Nanobody mutations against a DUF5655 domain-containing protein

The target is a DUF5655 domain-containing protein from Eubacteriales.

Target sequence: MDQEKLDLFFAKKPQLKSLFLTLDGMLRQRYGSLFFKVQKSQISFCDPRPFCWVWLPIRDGIKGRPEEYLVVSFGLDHEIRHSRLIEAVEPYPGRWTHHTIVSKETELDEELMGWILEAHEWMVNK

Starting nanobody, numbered sequentially along the chain: QVQLQESGGGLVQPGGSLRLSCAASGTNLGVNSTGWYRQAPGKERELVASIGRAGFPEYAESVEGRFTISRDNVKNTLYLQMNSLKPEDTAMYYCRDFVGRSWGQGTQVTVSS

All structures and binding effects here come from computed models of the complex, not from measurements.

Trial 1. G52->Q + R53->I + F56->M + Y59->K, all in CDR2. Binder F56 rests against target W55, R65, V71, I86, E87 and H99, and the R53 backbone hydrogen-bonds to target E87. G52 and Y59 only graze the surface. With these introduced, predicted affinity falls. No reliable docking emerges, and the blame cannot be assigned among the four.

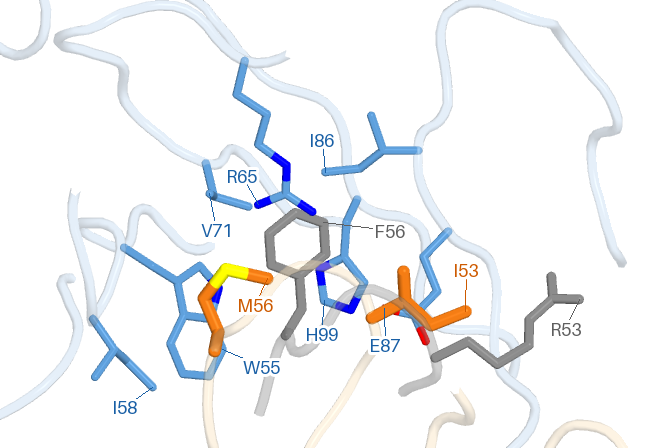
F56->M and R53->I near target W55, V71, E87 and H99, with old side chains gray, new ones orange and target residues blue. In every panel, a dashed line is a polar contact in that particular model; only those that persist from model to model count as bonds in the text.

Trial 2. E58->D + F98->Y. Binder E58 forms a salt bridge with target R95 and a hydrogen bond with T97, while F98, in CDR3, lies on target V89 and P91. The models flag a possible affinity loss. The binding mode becomes uncertain, although both swaps are chemically conservative.

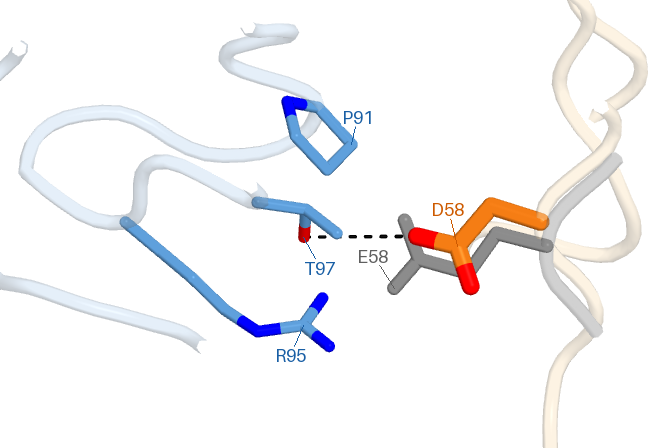
E58->D with target P91, R95 and T97.

Trial 3. G52->N + A54->G. Binder G52 brushes target E87 and V89, and A54 leans on E87 while its backbone hydrogen-bonds to that residue and target R65. Predicted binding deteriorates, leaving no dependable pose. Glycine may loosen this backbone, but its effect is not isolated.

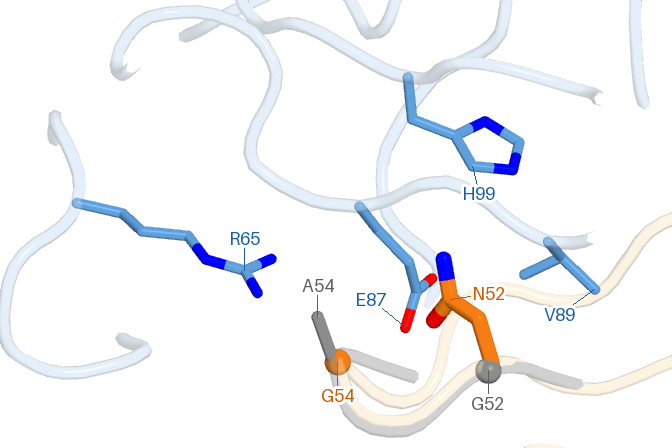
A54->G and G52->N laid onto the baseline pose, with target R65, E87, V89 and H99.

Trial 4. R53->N + E58->S. Binder R53 holds target E87 through its backbone, and E58 pairs with target R95 and T97. With both mutations in, modelled affinity drops. Serine cannot form the salt bridge, but with no trustworthy complex to inspect, that explanation is a guess.

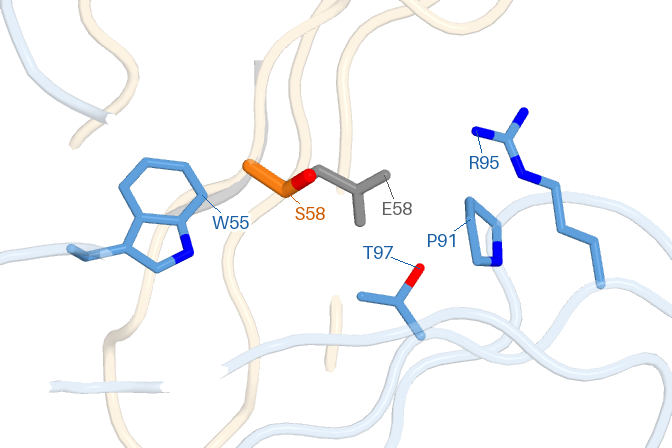
E58->S with target W55, P91, R95 and T97.

Trial 5. A54->N. The binder's alanine sits against target E87, with backbone bonds to R65 and E87. This one is flagged for a predicted loss of affinity, and the nanobody cannot be placed with confidence. A polar amide may be a poor match beside target I86.

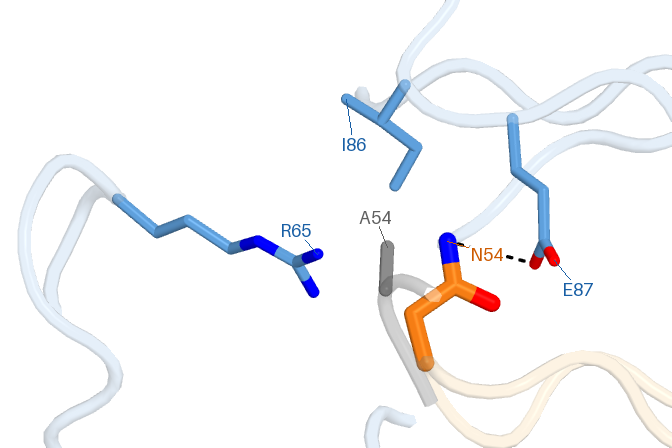
A54->N with target R65, I86 and E87.

Trial 6. Y59->S. Binder Y59 makes only glancing contact with target S41. Computed binding worsens, and no clear pose remains. So small a contact does not explain this; the ring may instead support the nanobody's own structure.

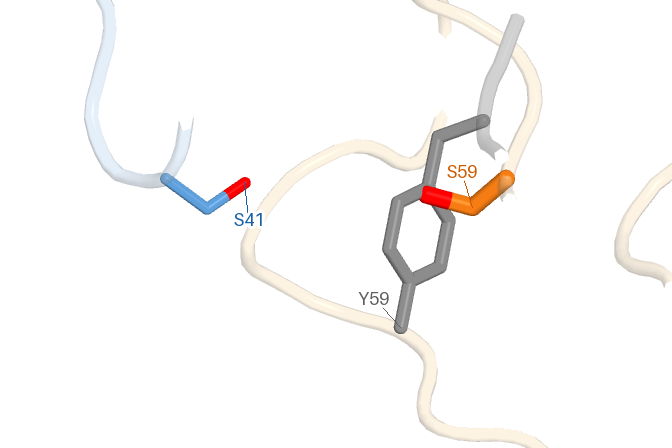
Y59->S with target S41.

Trial 7. A54->R + F56->Q + E58->D + Y59->H. The old binder residues contact, in order, target R65 and E87, the W55/V71/H99 patch, R95 and T97, and (faintly) S41. With all four introduced, expected affinity declines. The docking is unresolved. Putting polar glutamine on a largely nonpolar patch is one plausible cost among several.

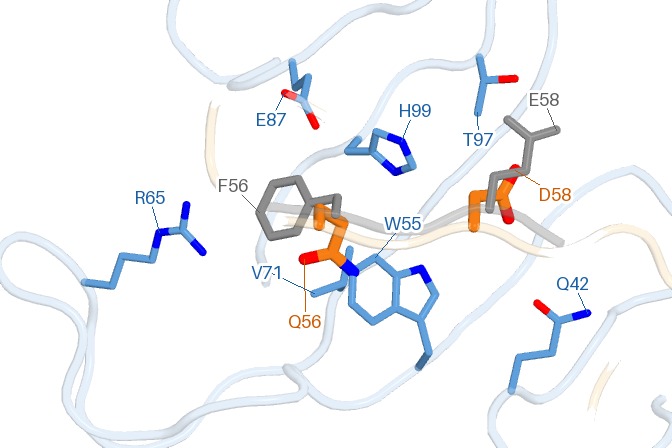
F56->Q and E58->D laid onto the baseline pose, with target W55, V71, T97 and H99.

Trial 8. F56->Y + P57->T. Binder F56 covers the target patch around W55, V71 and H99, and P57 touches target W55 and I58. The prediction flags weaker binding, without a credible pose. Both swaps add a hydroxyl near hydrophobic surface, and either could be responsible.

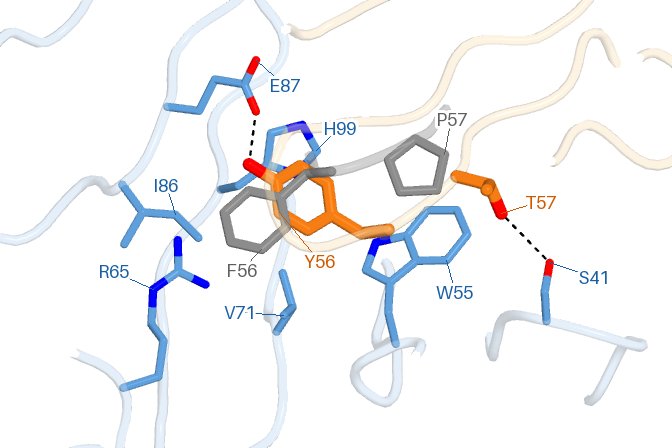
F56->Y and P57->T with target W55, V71, E87 and H99.

Trial 9. G55->E. This CDR2 glycine hardly reaches target E87. Predicted binding improves greatly. The glutamate lies along target I58 and R59 and forms a salt bridge with R59, so it likely helps by adding charge pairing and packing where there was no side chain. This becomes the baseline.

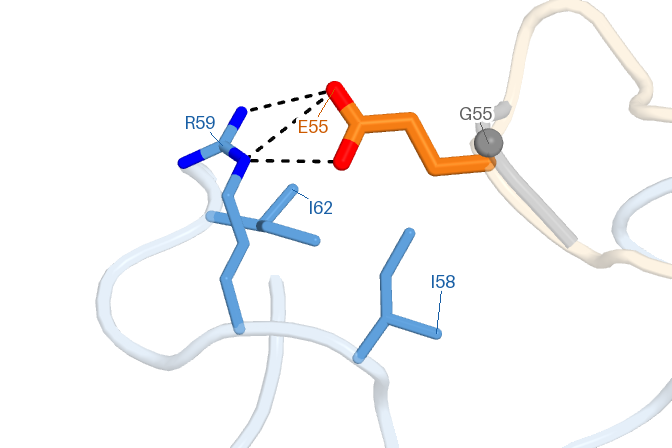
G55->E with target I58, R59 and I62.

Trial 10. F56->I. The binder's ring spans target W55, R65, V71, I86, E87 and H99. With isoleucine introduced, modelled affinity falls sharply. Of those partners it keeps W55, V71 and H99, and the salt bridge from binder E58 to target R95 disappears. Binder S33 gains a hydrogen bond to target E87, but in this loop the smaller side chain probably leaves space unfilled.

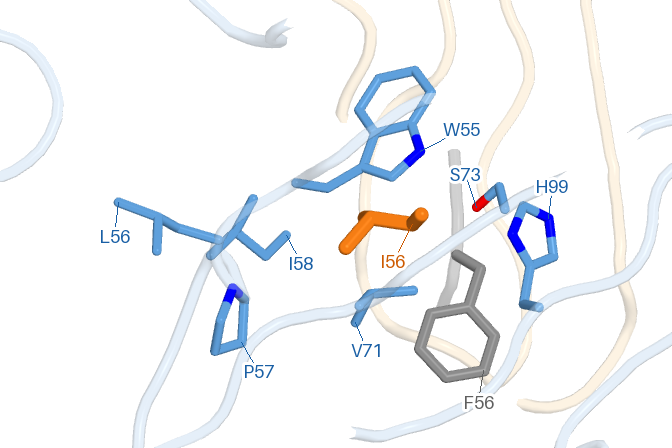
F56->I with target W55, V71 and H99.

Trial 11. P57->V. Binder P57 sits against target W55 and I58. The flag here is a possible loss in computed affinity. Valine retains only target I58, while binder E55 and E58 lose their packing on target I58 and T97, respectively. Proline may help position these neighbours.

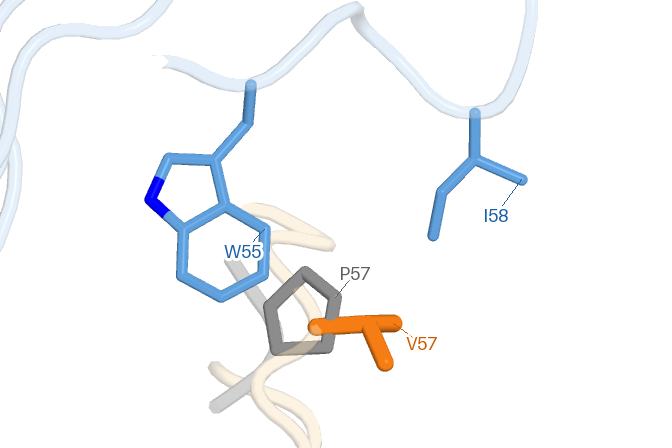
P57->V with target W55 and I58.

Trial 12. G52->F + R53->G. Binder G52 skims target E87, to which the R53 backbone is hydrogen-bonded. Predicted binding deteriorates badly, and no convincing complex forms. Added bulk next to added flexibility may disturb the loop.

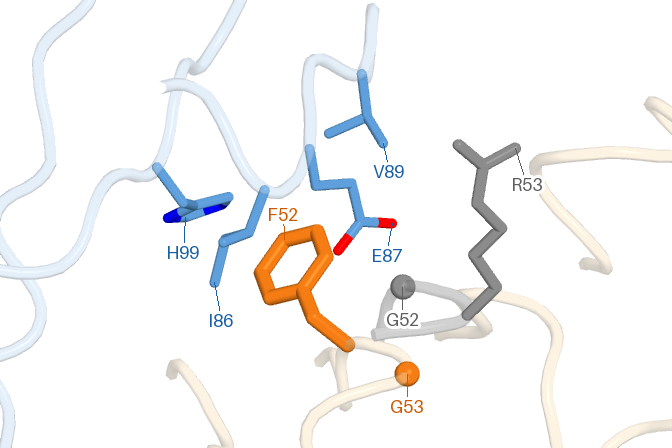
G52->F and R53->G with target I86, E87, V89 and H99.

Trial 13. G52->F alone, at the binder glycine that just reaches target E87. With this introduced, expected affinity drops steeply. There is a defined pose, suggesting that R53->G contributed to its absence in trial 12. The ring meets target E87, V89 and H99, but binder A54 loses its backbone bond to E87 and L47 its packing on target P91. The surrounding loop may not accommodate the ring as it stands.

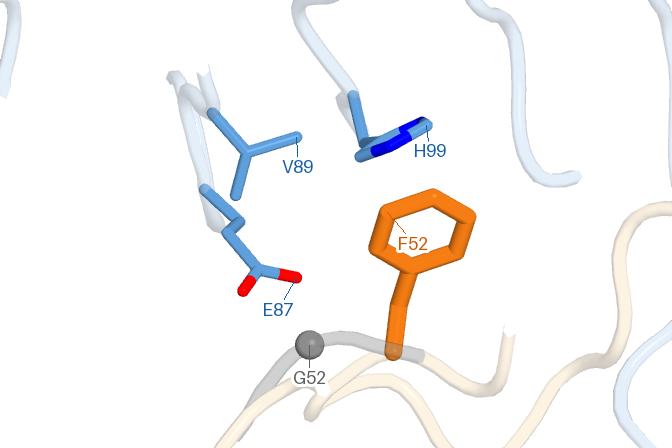
G52->F with target E87, V89 and H99.

Trial 14. E58->G. Binder E58 engages target R95 and T97. The models flag a large affinity loss. Glycine gives up both partners and only grazes target W55, while binder A54 and F56 slip off target E87. Apparently nothing in this version of the loop makes up for those contacts.

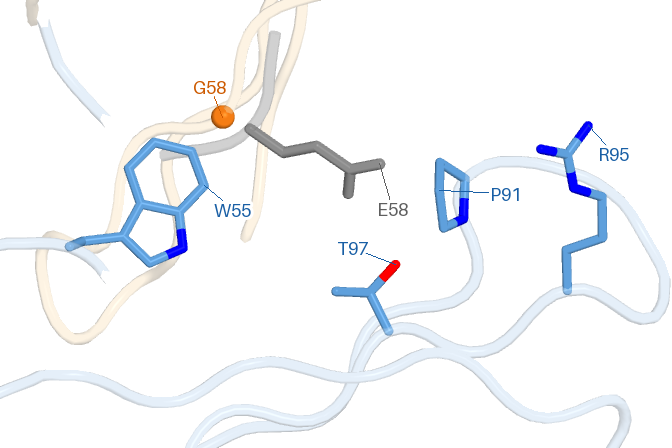
E58->G with target W55, R95 and T97.

Trial 15. E58->Y, again replacing the binder's partner for target R95 and T97. Computed binding becomes much weaker, with no reliable placement. Tyrosine lacks the charge and adds bulk, and either could matter.

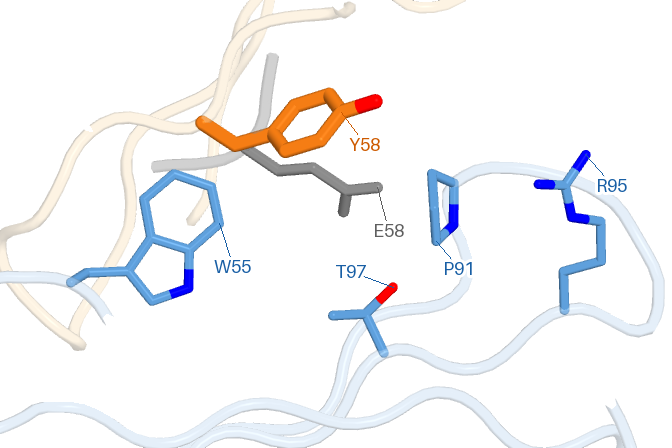
E58->Y with target W55, P91, R95 and T97.

Trial 16. F56->Y alone, at the binder ring that covers the target's W55/V71/H99 patch. With tyrosine in place, predicted affinity falls. It keeps those three contacts and hydrogen-bonds to target E87 and H99, but no longer packs against R65 or I86. Binder A54 also loses its backbone bond to target R65. The new bonds may not repay the cost of burying a hydroxyl.

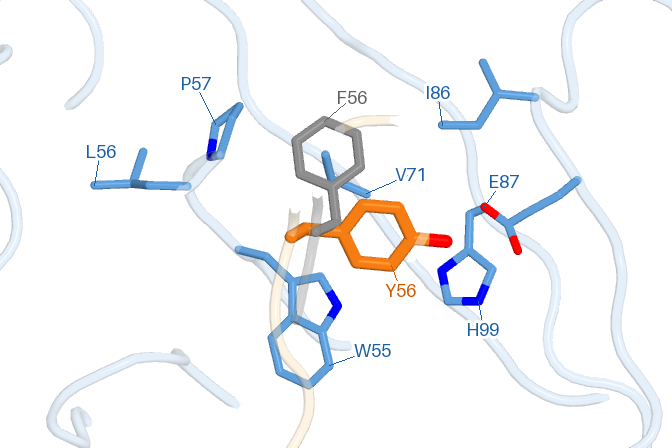
F56->Y with target W55, V71, E87 and H99, the old binder laid onto the new pose.

Trial 17. G52->F + F56->I + P57->I + E58->G. In the baseline, G52 brushes target E87, F56 covers the W55/V71/H99 patch, P57 touches target W55 and I58, and E58 binds target R95 and T97. The set is flagged for a predicted affinity gain and becomes the baseline. Binder F52 now lies on target E87, V89 and H99, I56 on W55, V71 and H99, and I57 on target I58, while G58 makes only faint contacts. Three of these mutations were strongly unfavorable alone, so they likely depend on their neighbours. Perhaps shrinking positions 56 and 58 lets the loop settle around the new ring, though no single mutation can be credited.

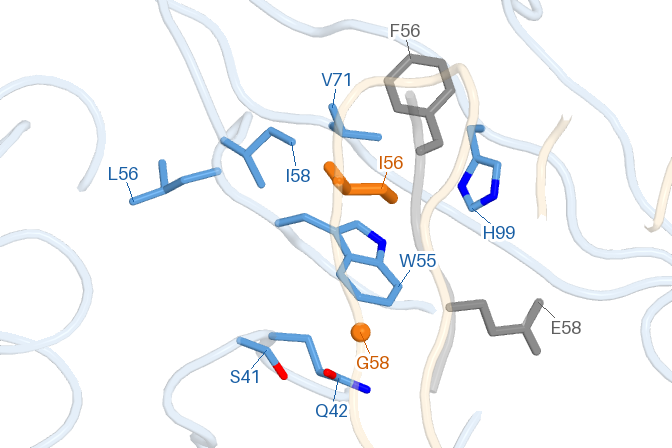
F56->I and E58->G with target S41, Q42, W55, V71 and H99.

Trial 18. A54->I + G100->T. Binder A54 now touches target I86 and H99, with backbone bonds to R65 and E87; G100, in CDR3, has no consistent target contact. Modelled binding improves, and both mutations are kept. Binder I54 retains the R65 bond, drops the E87 bond and extends its packing to target V71, while binder T100 still makes no lasting contact. Better hydrophobic filling at 54 is the likelier cause, but neither mutation is tested alone.

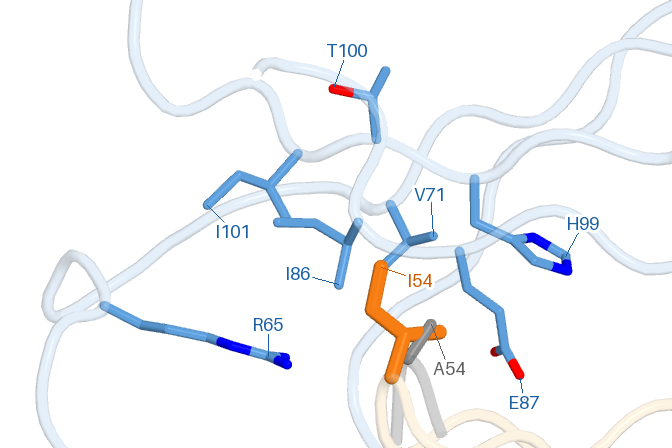
A54->I with target R65, V71, I86 and H99.

The best design overall comes from trial 18, with a confidently modelled interface and far better predicted binding than the start. It carries G52->F + A54->I + G55->E + F56->I + P57->I + E58->G + G100->T.

Final sequence: QVQLQESGGGLVQPGGSLRLSCAASGTNLGVNSTGWYRQAPGKERELVASIFRIEIIGYAESVEGRFTISRDNVKNTLYLQMNSLKPEDTAMYYCRDFVTRSWGQGTQVTVSS

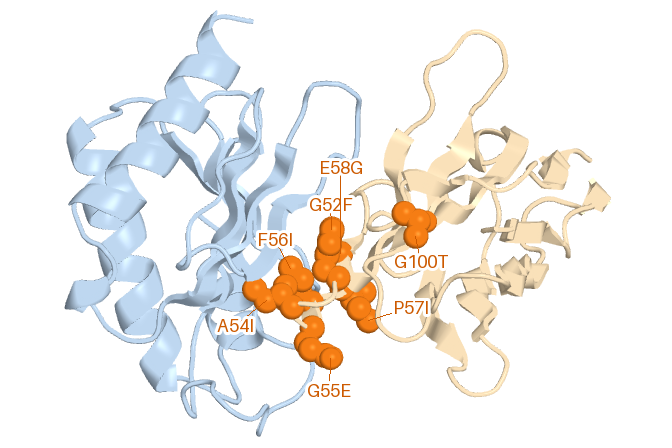
The final complex, with the target pale blue, the binder pale orange and the side chains that differ from the start as orange spheres.

For this target, the predictions favor a hydrophobic CDR2 covering target W55, I58, V71, I86, V89 and H99, here through binder F52, I54, I56 and I57. They also favor glutamate at binder 55, facing target R59, which is the only gain traced to a single mutation.

Around that core, the final model has binder S33 and the R53 backbone bonding to target E87. Framework E61 pairs with target K37, E64 bonds to the target's Q39 to S41 loop, and Y37 and L47 hold target P91 and Y92. In CDR3, F98 covers target V89 and P91, and R101 pairs with target E90. Most of these supporting positions are never varied, so their importance is inferred from contacts.

The predictions argue against polar side chains at binder 54 and 56, and against replacing R53 or Y59, although much of that evidence comes from combined mutations. They also argue against introducing F52, I56 or G58 singly, since these are favored only in the combination with binder I57.